# Reading a nanobody interface on shikimate kinase

The surface covered by this nanobody lies on shikimate kinase from Francisella tularensis subsp. tularensis. It is mostly helical, with a short adjoining loop, and mixes nonpolar side chains with charged ones.

Target sequence: MIRTKNIFLIGPVGAGKSTIGKQLAKQLKLEFIDSDDVIEKKCGVDINWIFDLEGEEGFRKREREVIAEILAEKQNIVLATGGGAILDPETRSLLSSRGKVVYLEATIEQQLERTSKDTKRPLLRVDDKRPVLEQLMAEREPLYRSIADVVVETNGATVKNIVNKISTFLVEETIL

Starting nanobody: EVQLVESGGGLVQAGGSLRLSCVASGITIDNNVLAWYRQPPGNERDWVATIGDRRINYADSVKGRFTVSRDNAKNTLYLQMNSLEPEDTATYYCWDAEEKIWGQGTLVTVSS

A model of the two together, with the target as the first chain:
């Protein structure tokens, strides 16, 4: 019996997907991949440049292609995804069928705090980020919940506690 | 042309049950991500449940009491609400996340 251990982290900006993902991958002895890093590496430029040159539609196409390629070539990974990766129906289908999806929940206040100094997210290059974050969450939260196997609240929790909650879920699902 | 229309709301005693319907027209809902939201009087709209292609997820406050289902032949989303409490009093809305449209809402009032 072959047991493939793919764990996918989804959720909004500020949820700690990369930080939590790295720690989770280390604890489980899995490879950590951040899809945004792979996109930037393949393109040789940061995401802001991709957005400026190709628009959001062009970035979403690259994001879909990179995620599909990662999942075709890699097994036994922790994959952190961009907050908008779930906008694509085919990406949602791949994530939900190829592994366990962990939705890392973050309040608008956490998102605001974590993005206050961040200039690398094109949709957040505005003076007042709250209305943008609220709109993004309203549109995306049903999509996160449509594929989540477990939802983990990150507000007030340490990275260690969050990783332990995820690990406990994975043991209960007989993945580990 | 594209519409979601909720129905089935009304007045019910605490402990009672209601079944809400959301009928779609102008689109098919077959594989769409659909959700139920509710807006208590004087409050913001709260998420209740989401049905996706493979999973159904519920807000903690309604788990075990509410059930979402979909009938593709009737192009209808349902919300079965059991063991209703006064705190469930709200206008209930359906939402199609793919089309980004809301229904008009149906009022549920739970009396103590």
């Amino acid at each position: 019996m072959i047991r493939t251990k793919n764990i996918f982290l989804i959720g909004p900006v500020g949820a700690g997907k990369s930080t939590i993902g790295k720690q989770l991958a280390k604890q489980l002895k899995l490879e950590f991949i951040d899809s945004d890093d792979v996109i930037e590496k393949k393109c040789g430029v940061d995401i802001n440049w991709i957005f400026d040159l190709e628009g959001e539609e062009g970035f979403r196409k690259r994001e879909r292609e990179v995620i599909a390629e990662i999942l075709a070539e890699k097994q036994n990974i922790v994959l952190a995804t961009g907050g908008g990766a779930i906008l694509d129906p085919e990406t949602r289908s791949l994530l939900s069928s190829r592994g366990k999806v962990v939705y890392l929940e973050a309040t608008i206040e956490q998102q605001l705090e974590r993005t206050s100094k961040d200039t690398k997210r094109p949709l957040l290059r505005v003076d007042d980020k709250r209305p943008v974050l609220e709109q993004l969450m309203a549109e995306r939260e049903p999509l996160y919940r449509s594929i989540a196997d477990v939802v983990v609240e990150t507000n007030g929790a340490t990275v260690k506690n969050i990783v332990n909650k995820i690990s406990t879920f994975l043991v209960e699902e007989t993945i580990l | 042309e594209v519409q979601l229309v909720e129905s089935g709301g009304g007045l019910v005693q605490a402990g009672g049950s209601l079944r809400l319907s959301c009928v779609a027209s102008g689109i098919t809902i077959d594989n769409n991500v659909l959700a139920w939201y509710r807006q208590p009087p004087g409050n913001e709209r709260d998420w209740v449940a989401t049905i996706g292609d493979r999973r159904i997820n519920y807000a903690d406050s309604v788990k075990g009491r509410f059930t979402v289902s979909r009938d593709n032949a009737k192009n209808t989303l349902y919300l079965q609400m059991n063991s209703l409490e006064p705190e469930d009093t709200a206008t209930y809305y359906c939402w199609d996340a793919e089309e980004k449209i809301w229904g008009q809402g149906t009022l549920v009032t739970v009396s103590s």

Positions are numbered sequentially along each chain, not by an antibody scheme. All structures and binding effects here are computed estimates that only experiments could confirm.

At the start, the binder's V33, T50, W95 and A97 gathered around the target's P142, L143 and S146, while its framework W47 lay against target R145. Binder R55, E98 and K100 formed salt bridges with target D149, R92 and E139, respectively.

## 1. Positions 57, 98 and 100

N to S at position 57, E to D at position 98 and K to R at position 100 together drew a predicted call of far better than the start. In CDR2, N57 had hydrogen-bonded to the backbone of target R145 and A148, whereas S57 only grazed R145. In CDR3, both swaps preserved their charge and their salt bridges, D98 to target R92 and R100 to target E139.

Elsewhere, binder A35 settled against target P142, and binder Y37 gained packing and a backbone hydrogen bond at target A138. The binder lost the contacts of T50 with target R145, W95 with target P142, and R55 with the target's S96 backbone. This suggests that the nanobody reseated itself, though no single swap can take the credit. All three were carried forward in the running best.

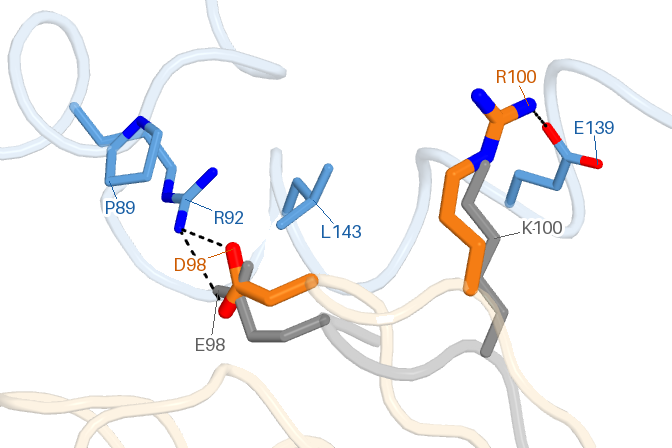
E to D at 98 and K to R at 100, with old side chains gray, new ones orange, and target P89, R92, E139 and L143 blue. In every panel, a dashed line is a polar contact in that particular model; the text goes by what most predictions agree on, which may be fewer bonds.

## 2. Position 55

According to the prediction, the variant with R to S at position 55 bound worse than the running best. This CDR2 arginine had lain along target S146 and I147 and paired with D149. Serine touched S146 and hydrogen-bonded to its backbone, but lost the other partners. A short, neutral side chain apparently could not replace arginine's reach and charge, so R55 stayed.

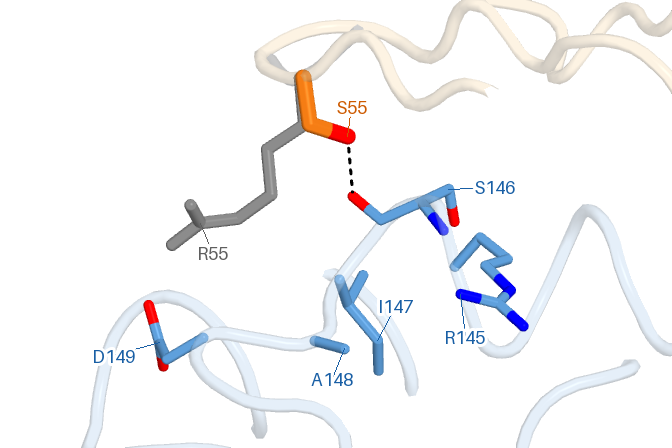
R to S at 55, beside target R145 through D149.

## 3. Position 28

The predicted status of T to S at position 28 was affinity roughly retained from the running best. Neither residue at this CDR1 position made lasting contact with the target, so removing a methyl group probably had little to disturb. T28 remained.

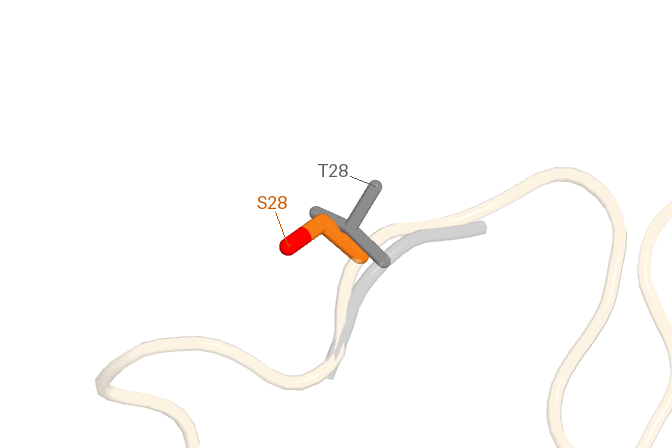
T to S at 28, with no target residue near enough to draw.

## 4. Position 97

For the binder carrying A to D at position 97, modeled association was strongly disfavored relative to the running best. The CDR3 alanine had rested on target L143, and the variant had no reliable binding pose. Aspartate likely put extra bulk and a water-seeking charge against that nonpolar side chain. A97 was kept.

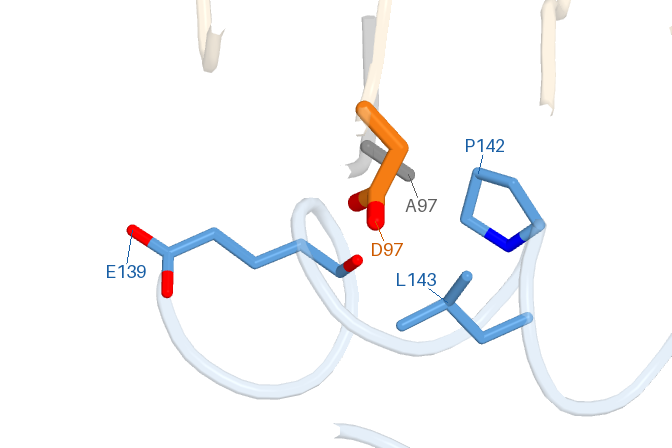
A to D at 97, near target E139, P142 and L143.

## 5. Position 99

The modeled complex suggested that E to A at position 99 tightened binding relative to the running best. Neither side chain at this CDR3 position touched the target consistently, so the contacts do not explain the gain. Removing a negative charge or altering the loop's preferred shape might have helped. A99 joined the running best.

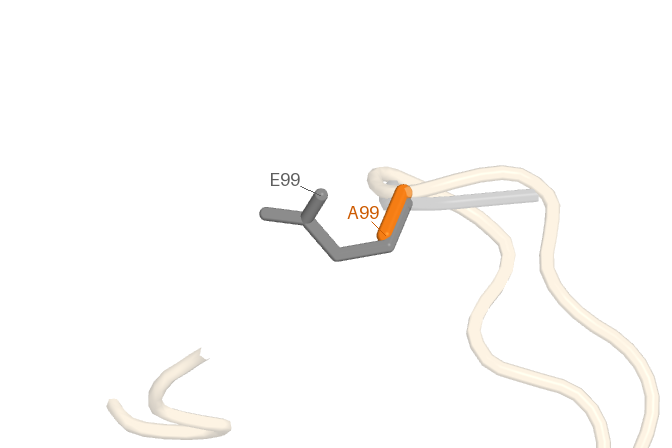
E to A at 99, with no target residue within drawing range.

## 6. Positions 54, 97 and 100

I'd call the combination of R to Q at position 54, A to T at position 97 and R to M at position 100 a predicted loser by a wide margin against the running best. No dependable pose emerged. By then, binder R54 only brushed target S96 and S97, and binder R100 no longer held a steady contact. Branched threonine against target L143 is thus a plausible suspect, but the variant also shed positive charge. It was dropped.

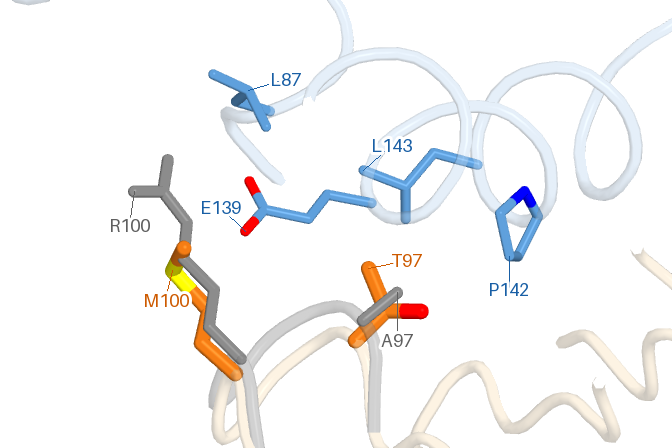
A to T at 97 and R to M at 100, with target L87, E139, P142 and L143.

## 7. Positions 50, 95 and 97

T to M at position 50, W to R at position 95 and A to Y at position 97 drew a predicted call of far worse than the running best. Binder T50 had touched target P142, and A97 target L143. Binder W95 had lain against target E139 and hydrogen-bonded to its backbone. The variant could not be placed with confidence. Larger residues at 50 and 97 may have crowded the helix, and arginine lacks tryptophan's broad ring, but these effects cannot be separated. None was adopted.

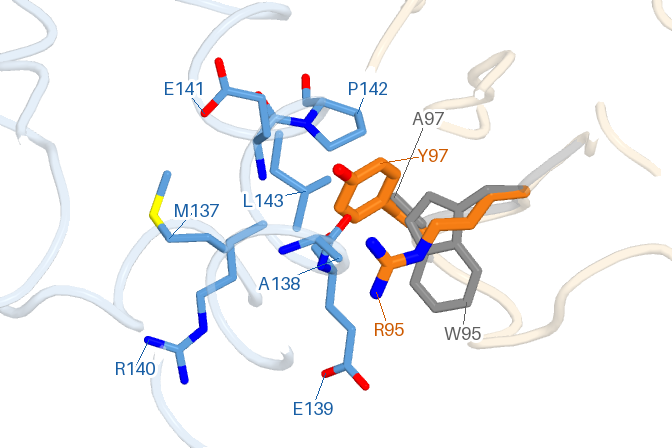
A to Y at 97 and W to R at 95, laid onto the earlier design's pose beside target M137 through L143.

## 8. Position 35

According to the prediction, the variant with A to V at position 35 bound far worse than the running best. The CDR1 alanine had sat against the ring of target P142, and with valine no convincing pose was found. Both residues are nonpolar, so size or branching was the likely problem. A35 stayed.

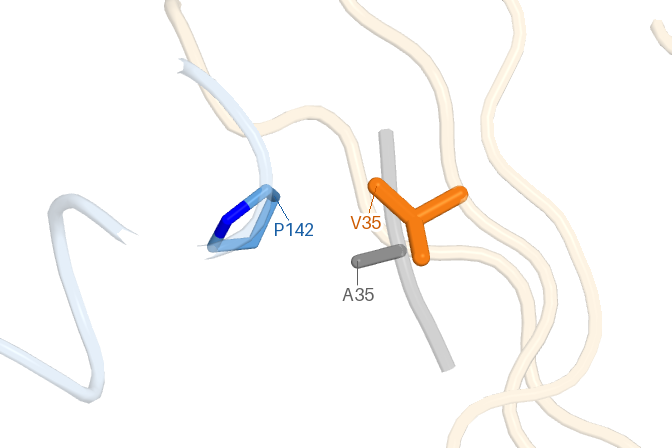
A to V at 35, next to target P142.

## 9. Positions 50, 54 and 98

The predicted status of T to V at position 50, R to F at position 54 and D to W at position 98 was affinity greatly diminished versus the running best, with the pose unresolved. Valine removed a hydroxyl beside target P142, and phenylalanine replaced a light contact with target S96 and S97. Tryptophan could not supply the charge that had paired with target R92. That loss may have mattered, though it was not isolated. The variant was set aside.

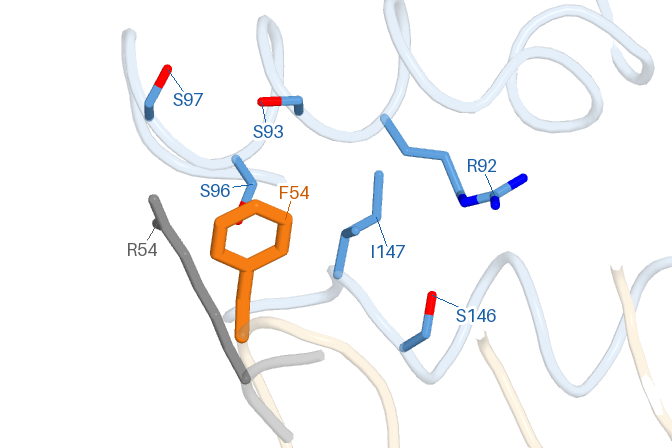
R to F at 54, among target R92, S93, S96, S97, S146 and I147.

## 10. Positions 33, 55 and 95

For the binder carrying V to Q at position 33, R to V at position 55 and W to R at position 95, computed association was heavily disfavored relative to the running best. Binder V33 had covered target P142, L143 and S146. Binder R55 had run along target S146 through D149, and W95 had met target E139. Changing all three left no trustworthy pose, plausibly because nonpolar packing and a salt bridge were disturbed together. Nothing was carried forward.

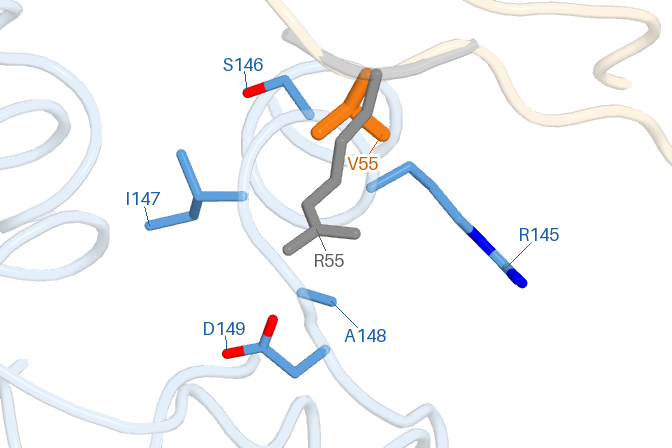
R to V at 55, overlaid on the earlier design's pose near target R145 through D149.

## 11. Position 97

The modeled complex suggested that A to I at position 97 greatly loosened binding relative to the running best, leaving the pose uncertain. Isoleucine would ordinarily suit a leucine such as target L143. Taken with the aspartate result, this points to limited room rather than charge alone. Alanine remained.

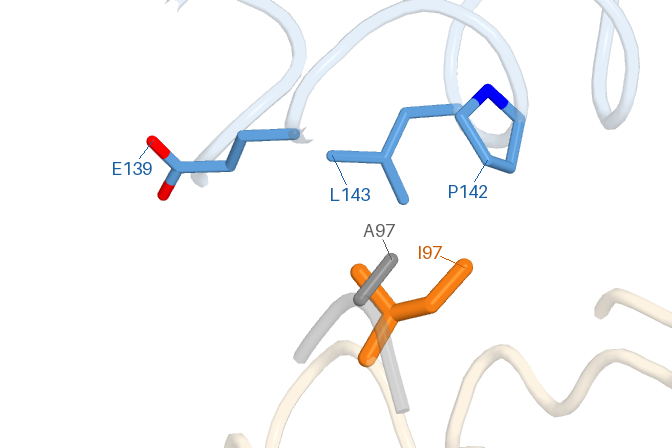
A to I at 97, facing target E139, P142 and L143.

## 12. Position 52

I'd call G to R at position 52 a heavy predicted loser against the running best. This CDR2 glycine had only skimmed target S146, and arginine pressed against it. However, binder R55 lost its packing and salt bridge with target D149, and binder S57 left target R145. The added bulk seems to have displaced more useful neighbors. G52 was retained.

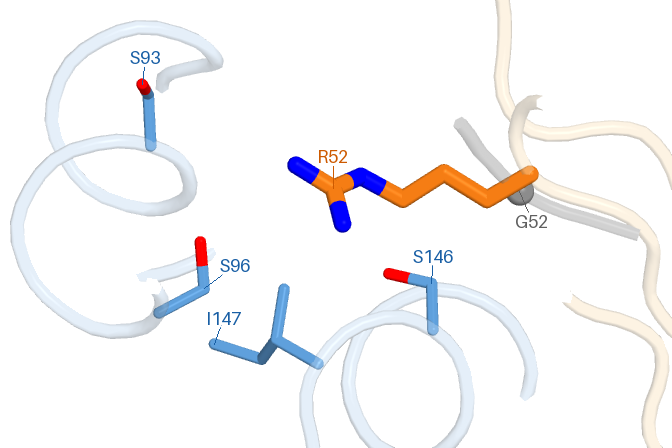
G to R at 52, near target S93, S96, S146 and I147.

## 13. Position 33

V to N at position 33 drew a predicted call of far worse than the running best. Valine had spanned target P142, L143 and S146, while asparagine gave no credible pose. The two are similar in size, so a polar amide probably suited this largely nonpolar patch poorly, as glutamine may have earlier. V33 stayed.

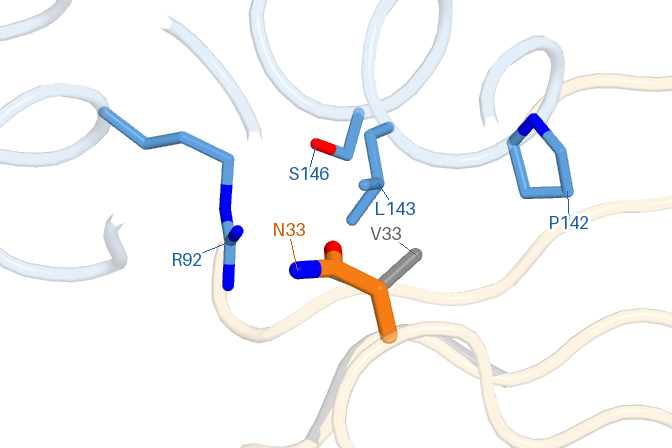
V to N at 33, laid onto the earlier design's pose with target R92, P142, L143 and S146.

## 14. Positions 54, 55 and 57

According to the prediction, the variant with R to F at position 54, R to K at position 55 and S to R at position 57 bound far worse than the running best and lacked a reliable pose. Position 54 had made only slight contact with target S96 and S97. Lysine kept the charge that had paired with target D149 but not arginine's flat, hydrogen-bonding tip. Arginine at 57 may have crowded or repelled target R145, where serine had rested. The cause remained ambiguous, and the swaps were discarded.

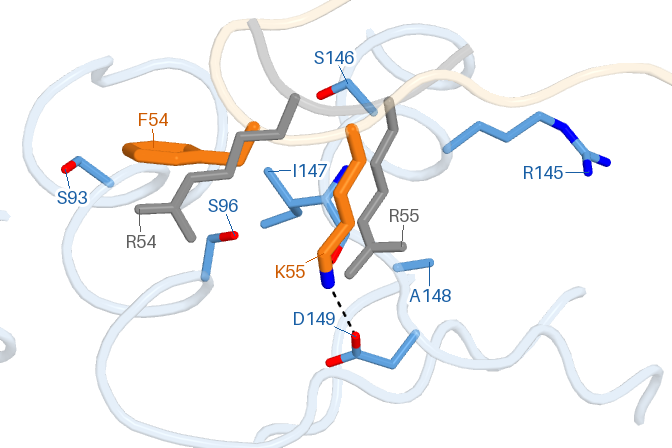
R to K at 55 and R to F at 54, with target S93, S96 and R145 through D149.

## 15. Positions 35, 57 and 97

The predicted status of A to P at position 35, S to G at position 57 and A to G at position 97 was affinity sharply diminished versus the running best. The original residues had touched target P142, R145 and L143, respectively, and the variant found no clear pose. The glycines removed contacting side chains, while proline may have distorted the backbone. None was isolated, and none was kept.

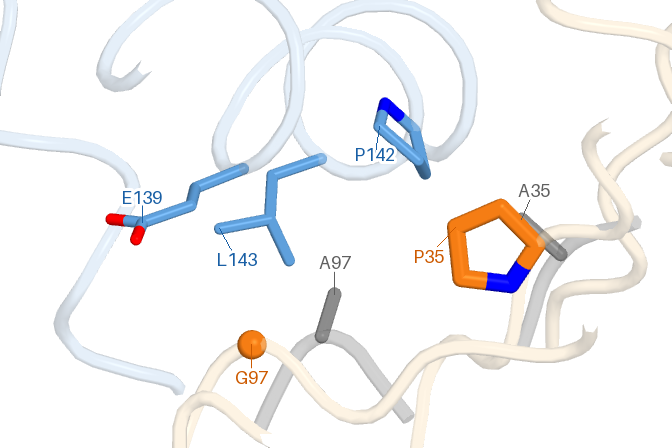
A to G at 97 and A to P at 35, placed on the earlier design's pose near target E139, P142 and L143.

## The best design and what the target wants

The best design was variant 5, which carried S57, D98, A99 and R100. It was predicted to bind far better than the start, with a confidently modeled interface.

Final nanobody: EVQLVESGGGLVQAGGSLRLSCVASGITIDNNVLAWYRQPPGNERDWVATIGDRRISYADSVKGRFTVSRDNAKNTLYLQMNSLEPEDTATYYCWDADARIWGQGTLVTVSS

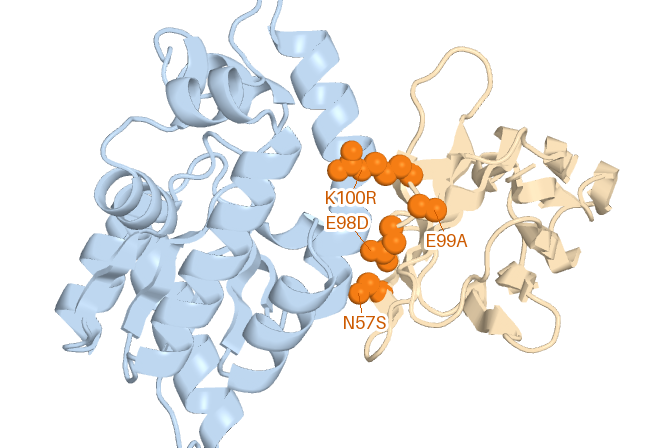
The whole final complex, with the target pale blue, the binder pale orange and side chains that differ from the start as orange spheres.

The predictions favor a close, compact fit over target P142 and L143, with nonpolar valine at binder position 33 and alanine at 35 and 97. Binder T50 also touched this patch, with aromatic residues around it: Y37 at target A138 and P142, W47 at target E141 and R145, and W95 at target E139. None of those four was changed alone, so their individual worth remains uncertain.

At the edges, the predictions favor arginine at binder position 55 for target D149, with small residues nearby at 52 and 57 and an acid at 98 for target R92. The evidence for 57 and 98 came only from combined swaps. Alanine was preferred to glutamate at 99 despite making no steady contact. Binder E44 remained near the like-charged target E134, an untested possible weakness. The changes to avoid are extra bulk at 35, 52 or 97, a polar amide at 33, and loss of the long, charged side chain at 55.